Side-chain swaps in a minibinder against SarZ

The target is SarZ, a helix-turn-helix transcriptional regulator from Bacillota.

Target sequence: MSEREWEYPYDLFIKSMAQKIRNINDKKLKEYNLSSSQASLLELLERGIRNDEEITRKVMEKVLKLKGPSITNLINGLKSKDYIIRSTGVNDARTFQIEITPKGYQLVREMEEVFEETEQQMLKGMTEEEKKTFLDLLIRAYKNLGGD

Starting binder, 83 residues: STPRRRLERLVIDLIGLFAEAVMATRKKAAKGGKSKEYNAKIAKIIKKYRKQLKKASKKGSPALVLKVFAKYFGQVKALYASI

Computed backbone of the complex, before any changes:
Amino acid sequence: MSEREWEYPYDLFIKSMAQKIRNINDKKLKEYNLSSSQASLLELLERGIRNDEEITRKVMEKVLKLKGPSITNLINGLKSKDYIIRSTGVNDARTFQIEITPKGYQLVREMEEVFEETEQQMLKGMTEEEKKTFLDLLIRAYKNLGGD
Amino acid sequence: STPRRRLERLVIDLIGLFAEAVMATRKKAAKGGKSKEYNAKIAKIIKKYRKQLKKASKKGSPALVLKVFAKYFGQVKALYASI
Repeated sequence: MSEREWEYPYDLFIKSMAQKIRNINDKKLKEYNLSSSQASLLELLERGIRNDEEITRKVMEKVLKLKGPSITNLINGLKSKDYIIRSTGVNDARTFQIEITPKGYQLVREMEEVFEETEQQMLKGMTEEEKKTFLDLLIRAYKNLGGD
Repeated sequence: STPRRRLERLVIDLIGLFAEAVMATRKKAAKGGKSKEYNAKIAKIIKKYRKQLKKASKKGSPALVLKVFAKYFGQVKALYASI
């Protein structure tokens, strides 16, 4: 066991919690026949639409930490399951807009429930004041590391 | 759930209903051979809806979000009826 991992408890627990949250969410999402990457792409698309932001292929690659061919495969998978469609933009035929179908929006709603359920599991037994303090401290630490 | 989380759920649900109305309108326009005309009108409504919904959501008002939805959902329904 490396001396660094043993000596840095905050680093250890942050990394471990992130992995546990991912594993719990992935298990729940598997019951919807949805890969973790597909769920992440759909959530990114919905957030872009809701915030009136364009989600380019480069943004998808950066946020999902995947290369172009993998992004294309995720898009095709979501299309084949009727969660998204491609529509032609009014102003530029070279610009293909991705729209979420009603079936896709229902799935986003179900995914939000899964994520909230996992978050509540993590926070179980904490008072409202403890939750607030925990979040404030997490945000401070995030900003110290250059988060924005 | 928090008030902010409840608002986000409302927004997702309303966007879903809006998307359903849009797709029904596209289908009817296609059957009538009017896709080019109606898809252009739909795209303008979608763009305005998304912009106004973002503003309403930022203000944190469910009443304002519902008002914006009703306005643009009504425009899509009127467009559907005009086919």

The site on SarZ is largely helical and mixes nonpolar side chains, including I85, P102, Y105 and V108, with charged ones, including E46, R50, D52, E99, R109, E113, E116 and E119. The binder faces it with helix 1 and part of helix 2.

Every structure and binding effect described here is computed, not measured. Each step makes one or more swaps in the parent, meaning the best design so far, and is compared with it.

Step 1. M23E puts an acid in place of a helix 1 methionine that rests against target I85, T101 and P102. In this model, the swap appears to leave the binder worse at binding, and the parent stays. No reliable bound structure emerges, but a charge is probably costly to bury in this mostly nonpolar patch.

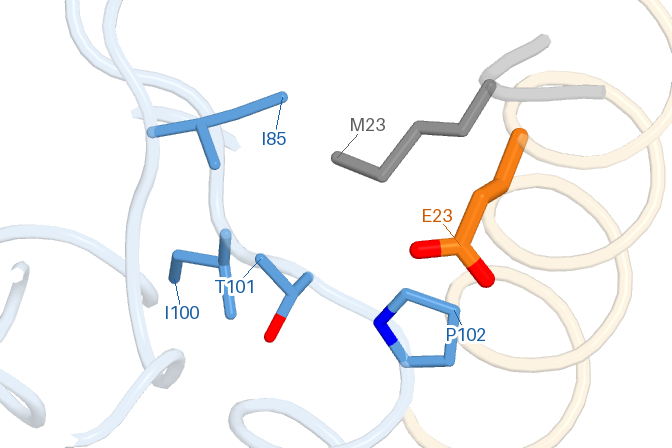
M23E beside target I85, I100, T101 and P102, with the old side chain gray, the new one orange and target residues blue. Dashes in these pictures mark polar contacts in a single prediction; a bond that most other predictions lack is treated as absent in the text.

Step 2. R9N/I12M/G16Y alters three helix 1 positions. Binder R9 forms a salt bridge with target E116 and lies against the like-charged R109, I12 touches target E46, and G16 grazes target P102 and Y105. Together the swaps are predicted to disfavor binding strongly, and they are dropped. The binder cannot be placed with confidence, and the loss cannot be assigned to any one swap.

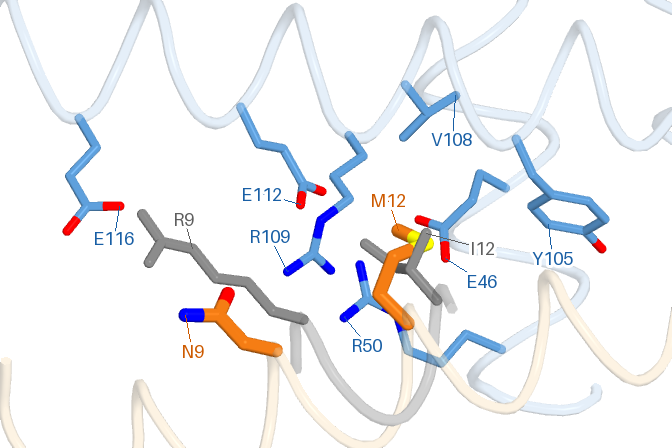
I12M and R9N with target E46, R50, Y105, V108, R109, E112 and E116.

Step 3. E8F/I12P/A43G replaces a glutamate that skims target R50, the isoleucine against target E46, and a helix 2 alanine with no lasting target contact. Once these swaps are made, the modelled interaction is severely undermined, so the parent stands. There is no dependable pose to inspect. Proline and glycine both tend to destabilize helices, though the bulky phenylalanine may also contribute.

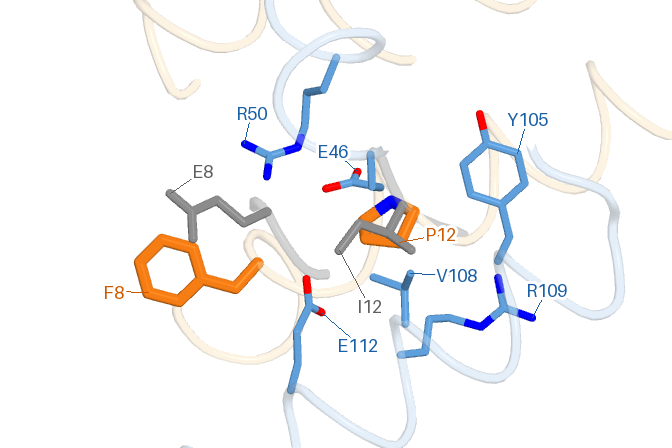
I12P and E8F with target E46, R50, Y105, V108, R109 and E112.

Step 4. I12K changes only the binder isoleucine that lies against target E46, giving it a positive charge. Relative to the parent, this makes a far poorer predicted binder, and it is discarded. No trustworthy complex results. Although lysine could in principle pair with target E46, the nearby Y105 and V108 probably call for a branched, nonpolar partner.

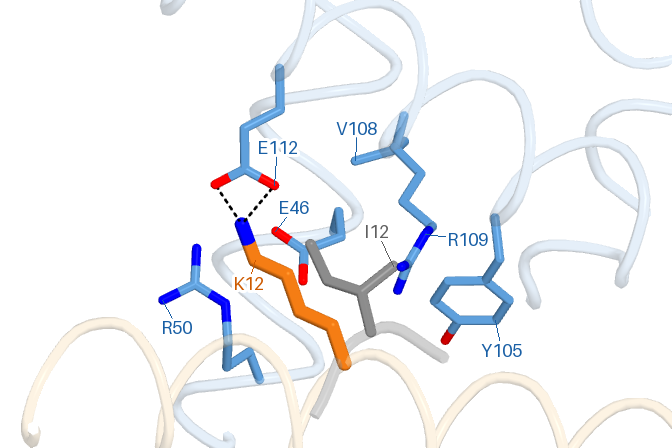
I12K among target E46, R50, Y105, V108, R109 and E112.

Step 5. V11I adds one carbon to a helix 1 side chain that leans on target R50. What the swap does is boost predicted binding, and the variant becomes the parent. Binder I11 keeps that contact, while binder E8 now settles against the same arginine and forms a salt bridge with it. The larger side chain may help hold the arginine in place.

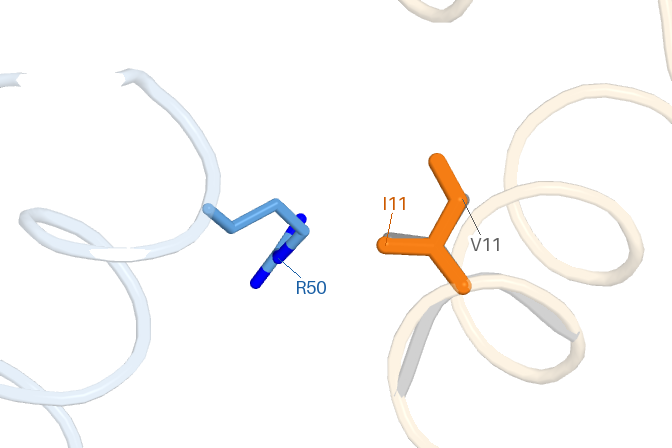
V11I next to target R50.

Step 6. R26P replaces the helix 1 arginine that pairs with target E99. The variant is expected to associate far less readily than the parent and is not kept. Its bound arrangement is uncertain, but proline cannot make the salt bridge and lacks the backbone NH used in helical hydrogen bonding. Either could matter.

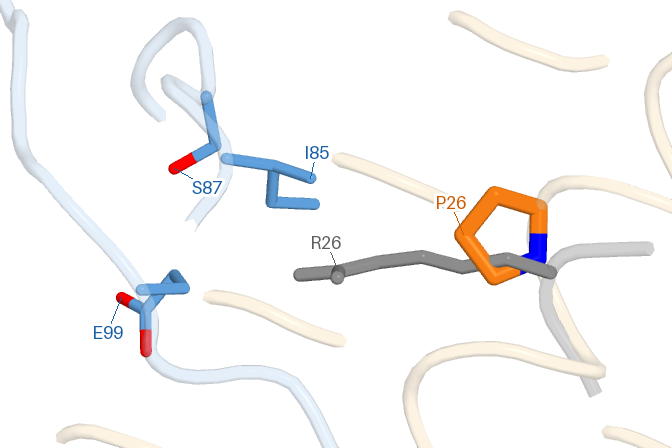
R26P with target I85, S87 and E99.

Step 7. S1M/G16Y/K44E changes the binder's first residue, which brushes target E116, the glycine near target P102 and Y105, and a helix 2 lysine without steady target contact. In the model, the combination leaves the binder worse at binding, and it is set aside. Binder Y16 presses against target P102, Y105 and Q106, while M1 and E44 gain nothing. Packing is lost between binder E8 and target R50, and between binder I12 and target V108. The tyrosine may prop the helix away, though its effect is not isolated.

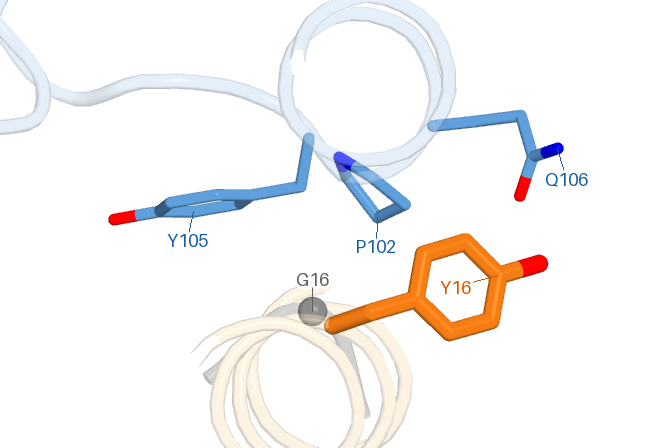
G16Y with target P102, Y105 and Q106.

Step 8. E8W substitutes a large aromatic group for the binder glutamate that lies against target R50 and pairs with its charge. The swap strongly disfavors computed binding, so the parent is unchanged. Binder W8 makes only glancing contact with the arginine, suggesting that its bulk finds no useful fit here.

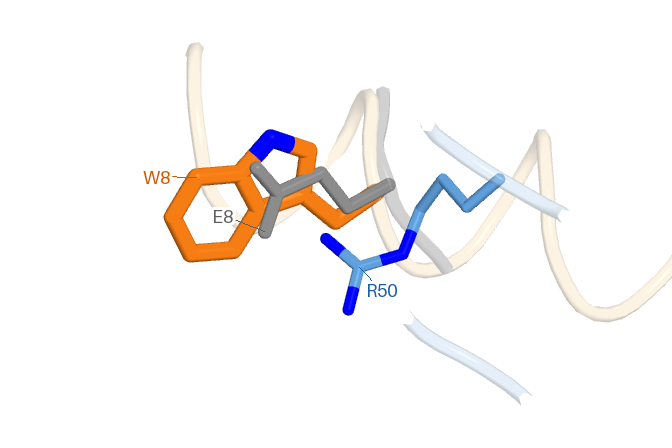
E8W next to target R50.

Step 9. S1T adds a methyl group in the binder's N-terminal loop, where serine scarcely reaches target E116. With this swap made, the predicted interaction is about the same, and the parent is retained. Threonine's contact is just as faint, which probably explains the indifference.

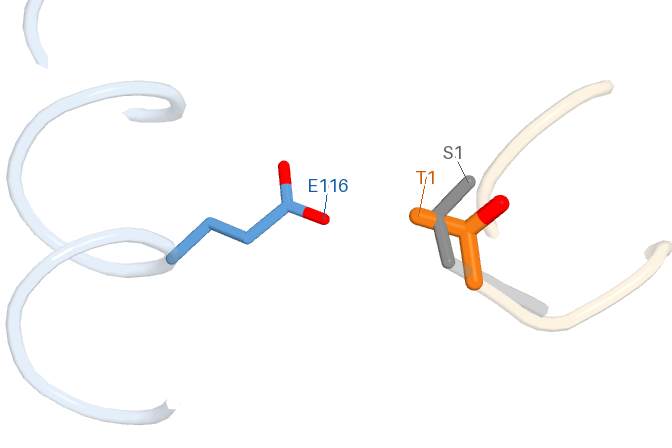
S1T near target E116.

Step 10. E8N trades the binder glutamate paired with target R50 for a shorter, neutral amide. Relative to the parent, this makes a better predicted binder, and it is carried forward. Binder N8 hardly meets the arginine, but binder R5 gains a salt bridge with target E116. Asparagine and tryptophan both give up the charge pair at position 8, so that loss alone cannot explain step 8. A small polar residue may simply let the helix seat better.

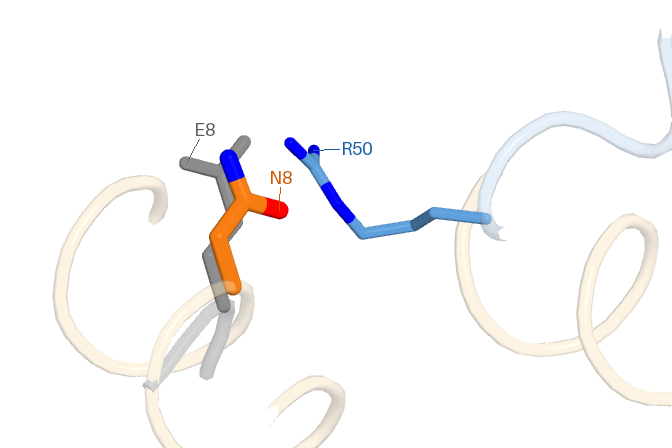
E8N next to target R50.

Step 11. S1A removes the hydroxyl from the binder serine at the fringe of target E116. The swap basically leaves modelled binding as it was and is not adopted. Alanine is equally peripheral, again suggesting that this side chain contributes little.

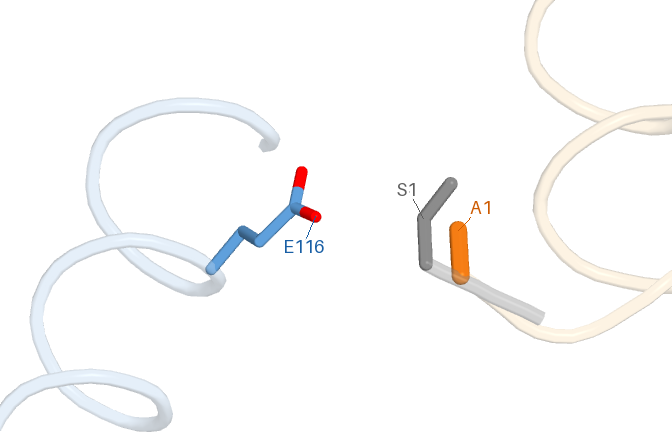
S1A near target E116.

Step 12. R26E reverses the charge of the binder residue paired with target E99. This variant is predicted to associate much less readily, and the parent stays. No convincing pose is found, but two facing acids would probably repel. Since glutamate suits helices well, the lost arginine is the simplest explanation shared with R26P.

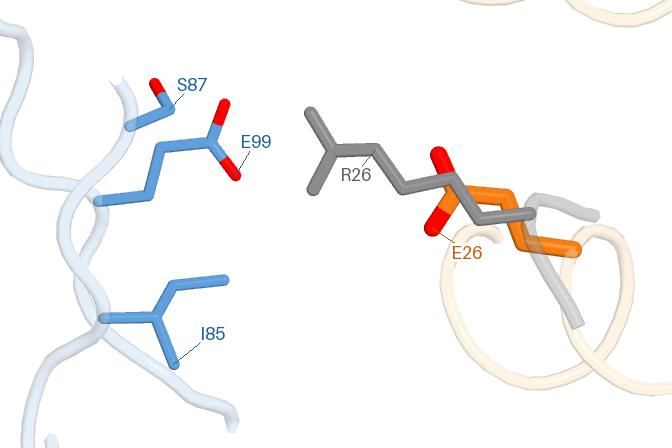
R26E with target I85, S87 and E99.

Step 13. A19M lengthens a helix 1 side chain that sits on target P102 and Y105. In this model, the binder appears better at binding, and the variant takes over as parent. Binder M19 keeps both contacts and reaches target E99, while binder D13 gains packing against target R109. Flexible methionine seems to fill space that alanine leaves empty.

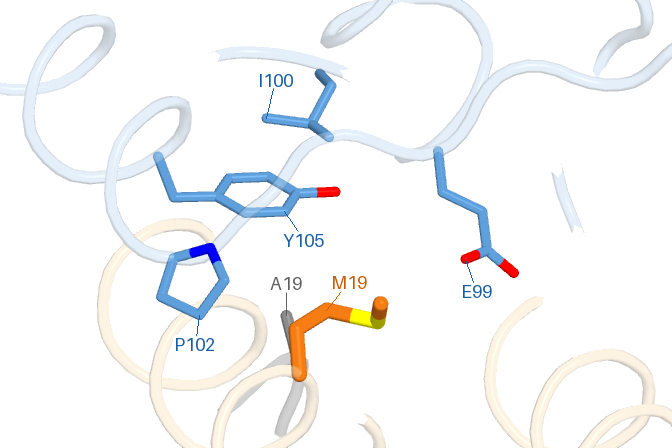
A19M with target E99, I100, P102 and Y105.

Step 14. R9K/I15N/K58D changes the binder arginine that contacts target R109 and E116, an isoleucine resting on target Y105, and a helix 2 lysine with no persistent contact. The set favors predicted binding, and all three swaps pass into the parent. Binder K9 remains close to the positive target R109 but now bridges to both E113 and E116. Binder N15 still meets target Y105, and binder D58 stays out of steady contact. Elsewhere, binder N8 gains a hydrogen bond to target R50, and binder E20 loses its packing on target P102. The added polar contacts may explain the gain, but no single swap can be credited.

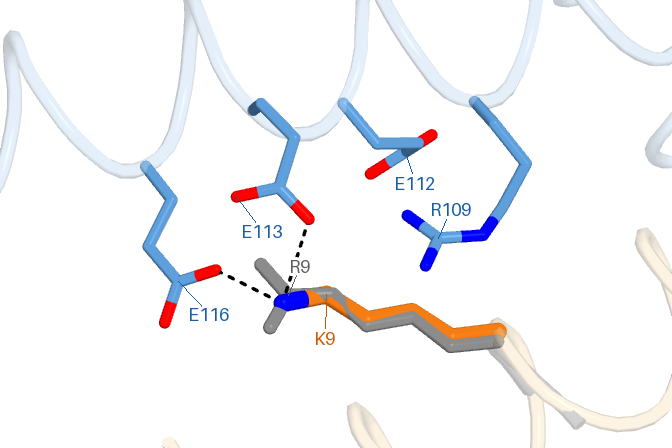
R9K with target R109, E112, E113 and E116.

Step 15. K54Q neutralizes a helix 2 residue lying along target N51 and D52. The computed interaction is roughly preserved, and the parent keeps its lysine. Glutamine touches the same residues, so the charge here is probably dispensable.

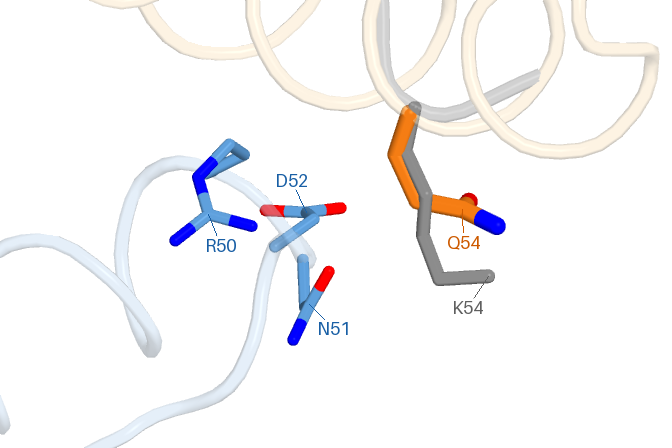
K54Q with target R50, N51 and D52.

Step 16. I11L/I12Q/M23Y alters three nonpolar binder residues. In the parent, I11 touches target R50, I12 nestles among target E46, Y105, V108 and R109, and M23 covers target I85, T101 and P102. The swaps make a poorer predicted binder and are dropped. Binder L11 and Y23 keep their predecessors' partners, while Q12 hydrogen-bonds to target E46 and retains V108 but loses Y105 and R109. Binder D13 stops packing against target R109, binder K9 no longer brings its charge near that arginine, and binder E20 regains target P102. Thinner packing at position 12 is a plausible cause, consistent with I12K, though the other swaps may share responsibility.

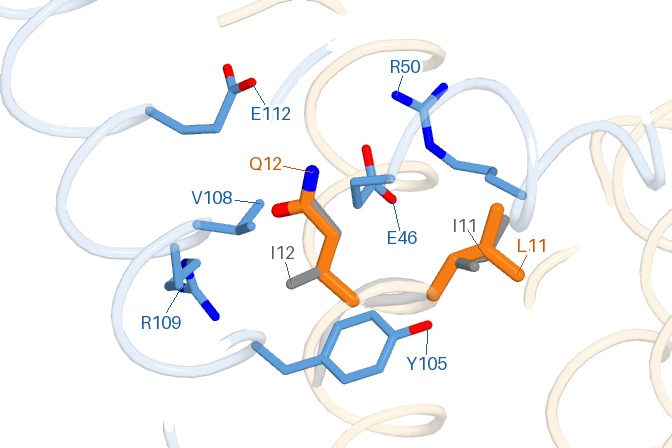
I12Q and I11L with target E46, R50, Y105, V108, R109 and E112.

The best design overall comes from step 14 and carries E8N/R9K/V11I/I15N/A19M/K58D. It is predicted to bind far better than the start, with a confidently modelled interface.

Final sequence: STPRRRLNKLIIDLNGLFMEAVMATRKKAAKGGKSKEYNAKIAKIIKKYRKQLKKASDKGSPALVLKVFAKYFGQVKALYASI

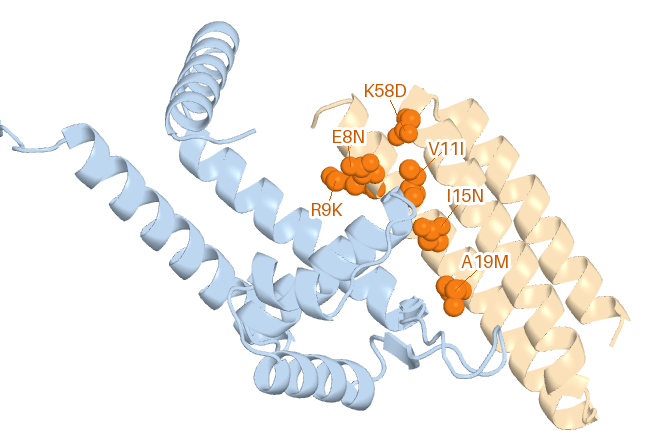
The final complex, with the target pale blue, the binder pale orange and side chains that differ from the start as orange spheres.

Against SarZ, the predictions favor a helix with a nonpolar stripe: isoleucine at binder position 11 against target R50, isoleucine at 12 against target Y105 and V108, and methionines at 19 and 23 around target P102. Complementary charges flank it, pairing binder R26 with target E99, binder R5 and K9 with the target's E113, E116 and E119 cluster, and binder D13 with target R109. A small, neutral amide does best of the residues tried at position 8. On helix 2, the binder's own R50 pairs with target D52, although no swap tests it. Binder positions 1 and 54 tolerate modest changes.

The predictions argue against lysine at binder position 12, an acid at 23, losing the arginine at 26, and a large aromatic at 8. Prolines in helix 1 and a bulky residue at 16 also look unfavorable, though that evidence is entangled with other changes.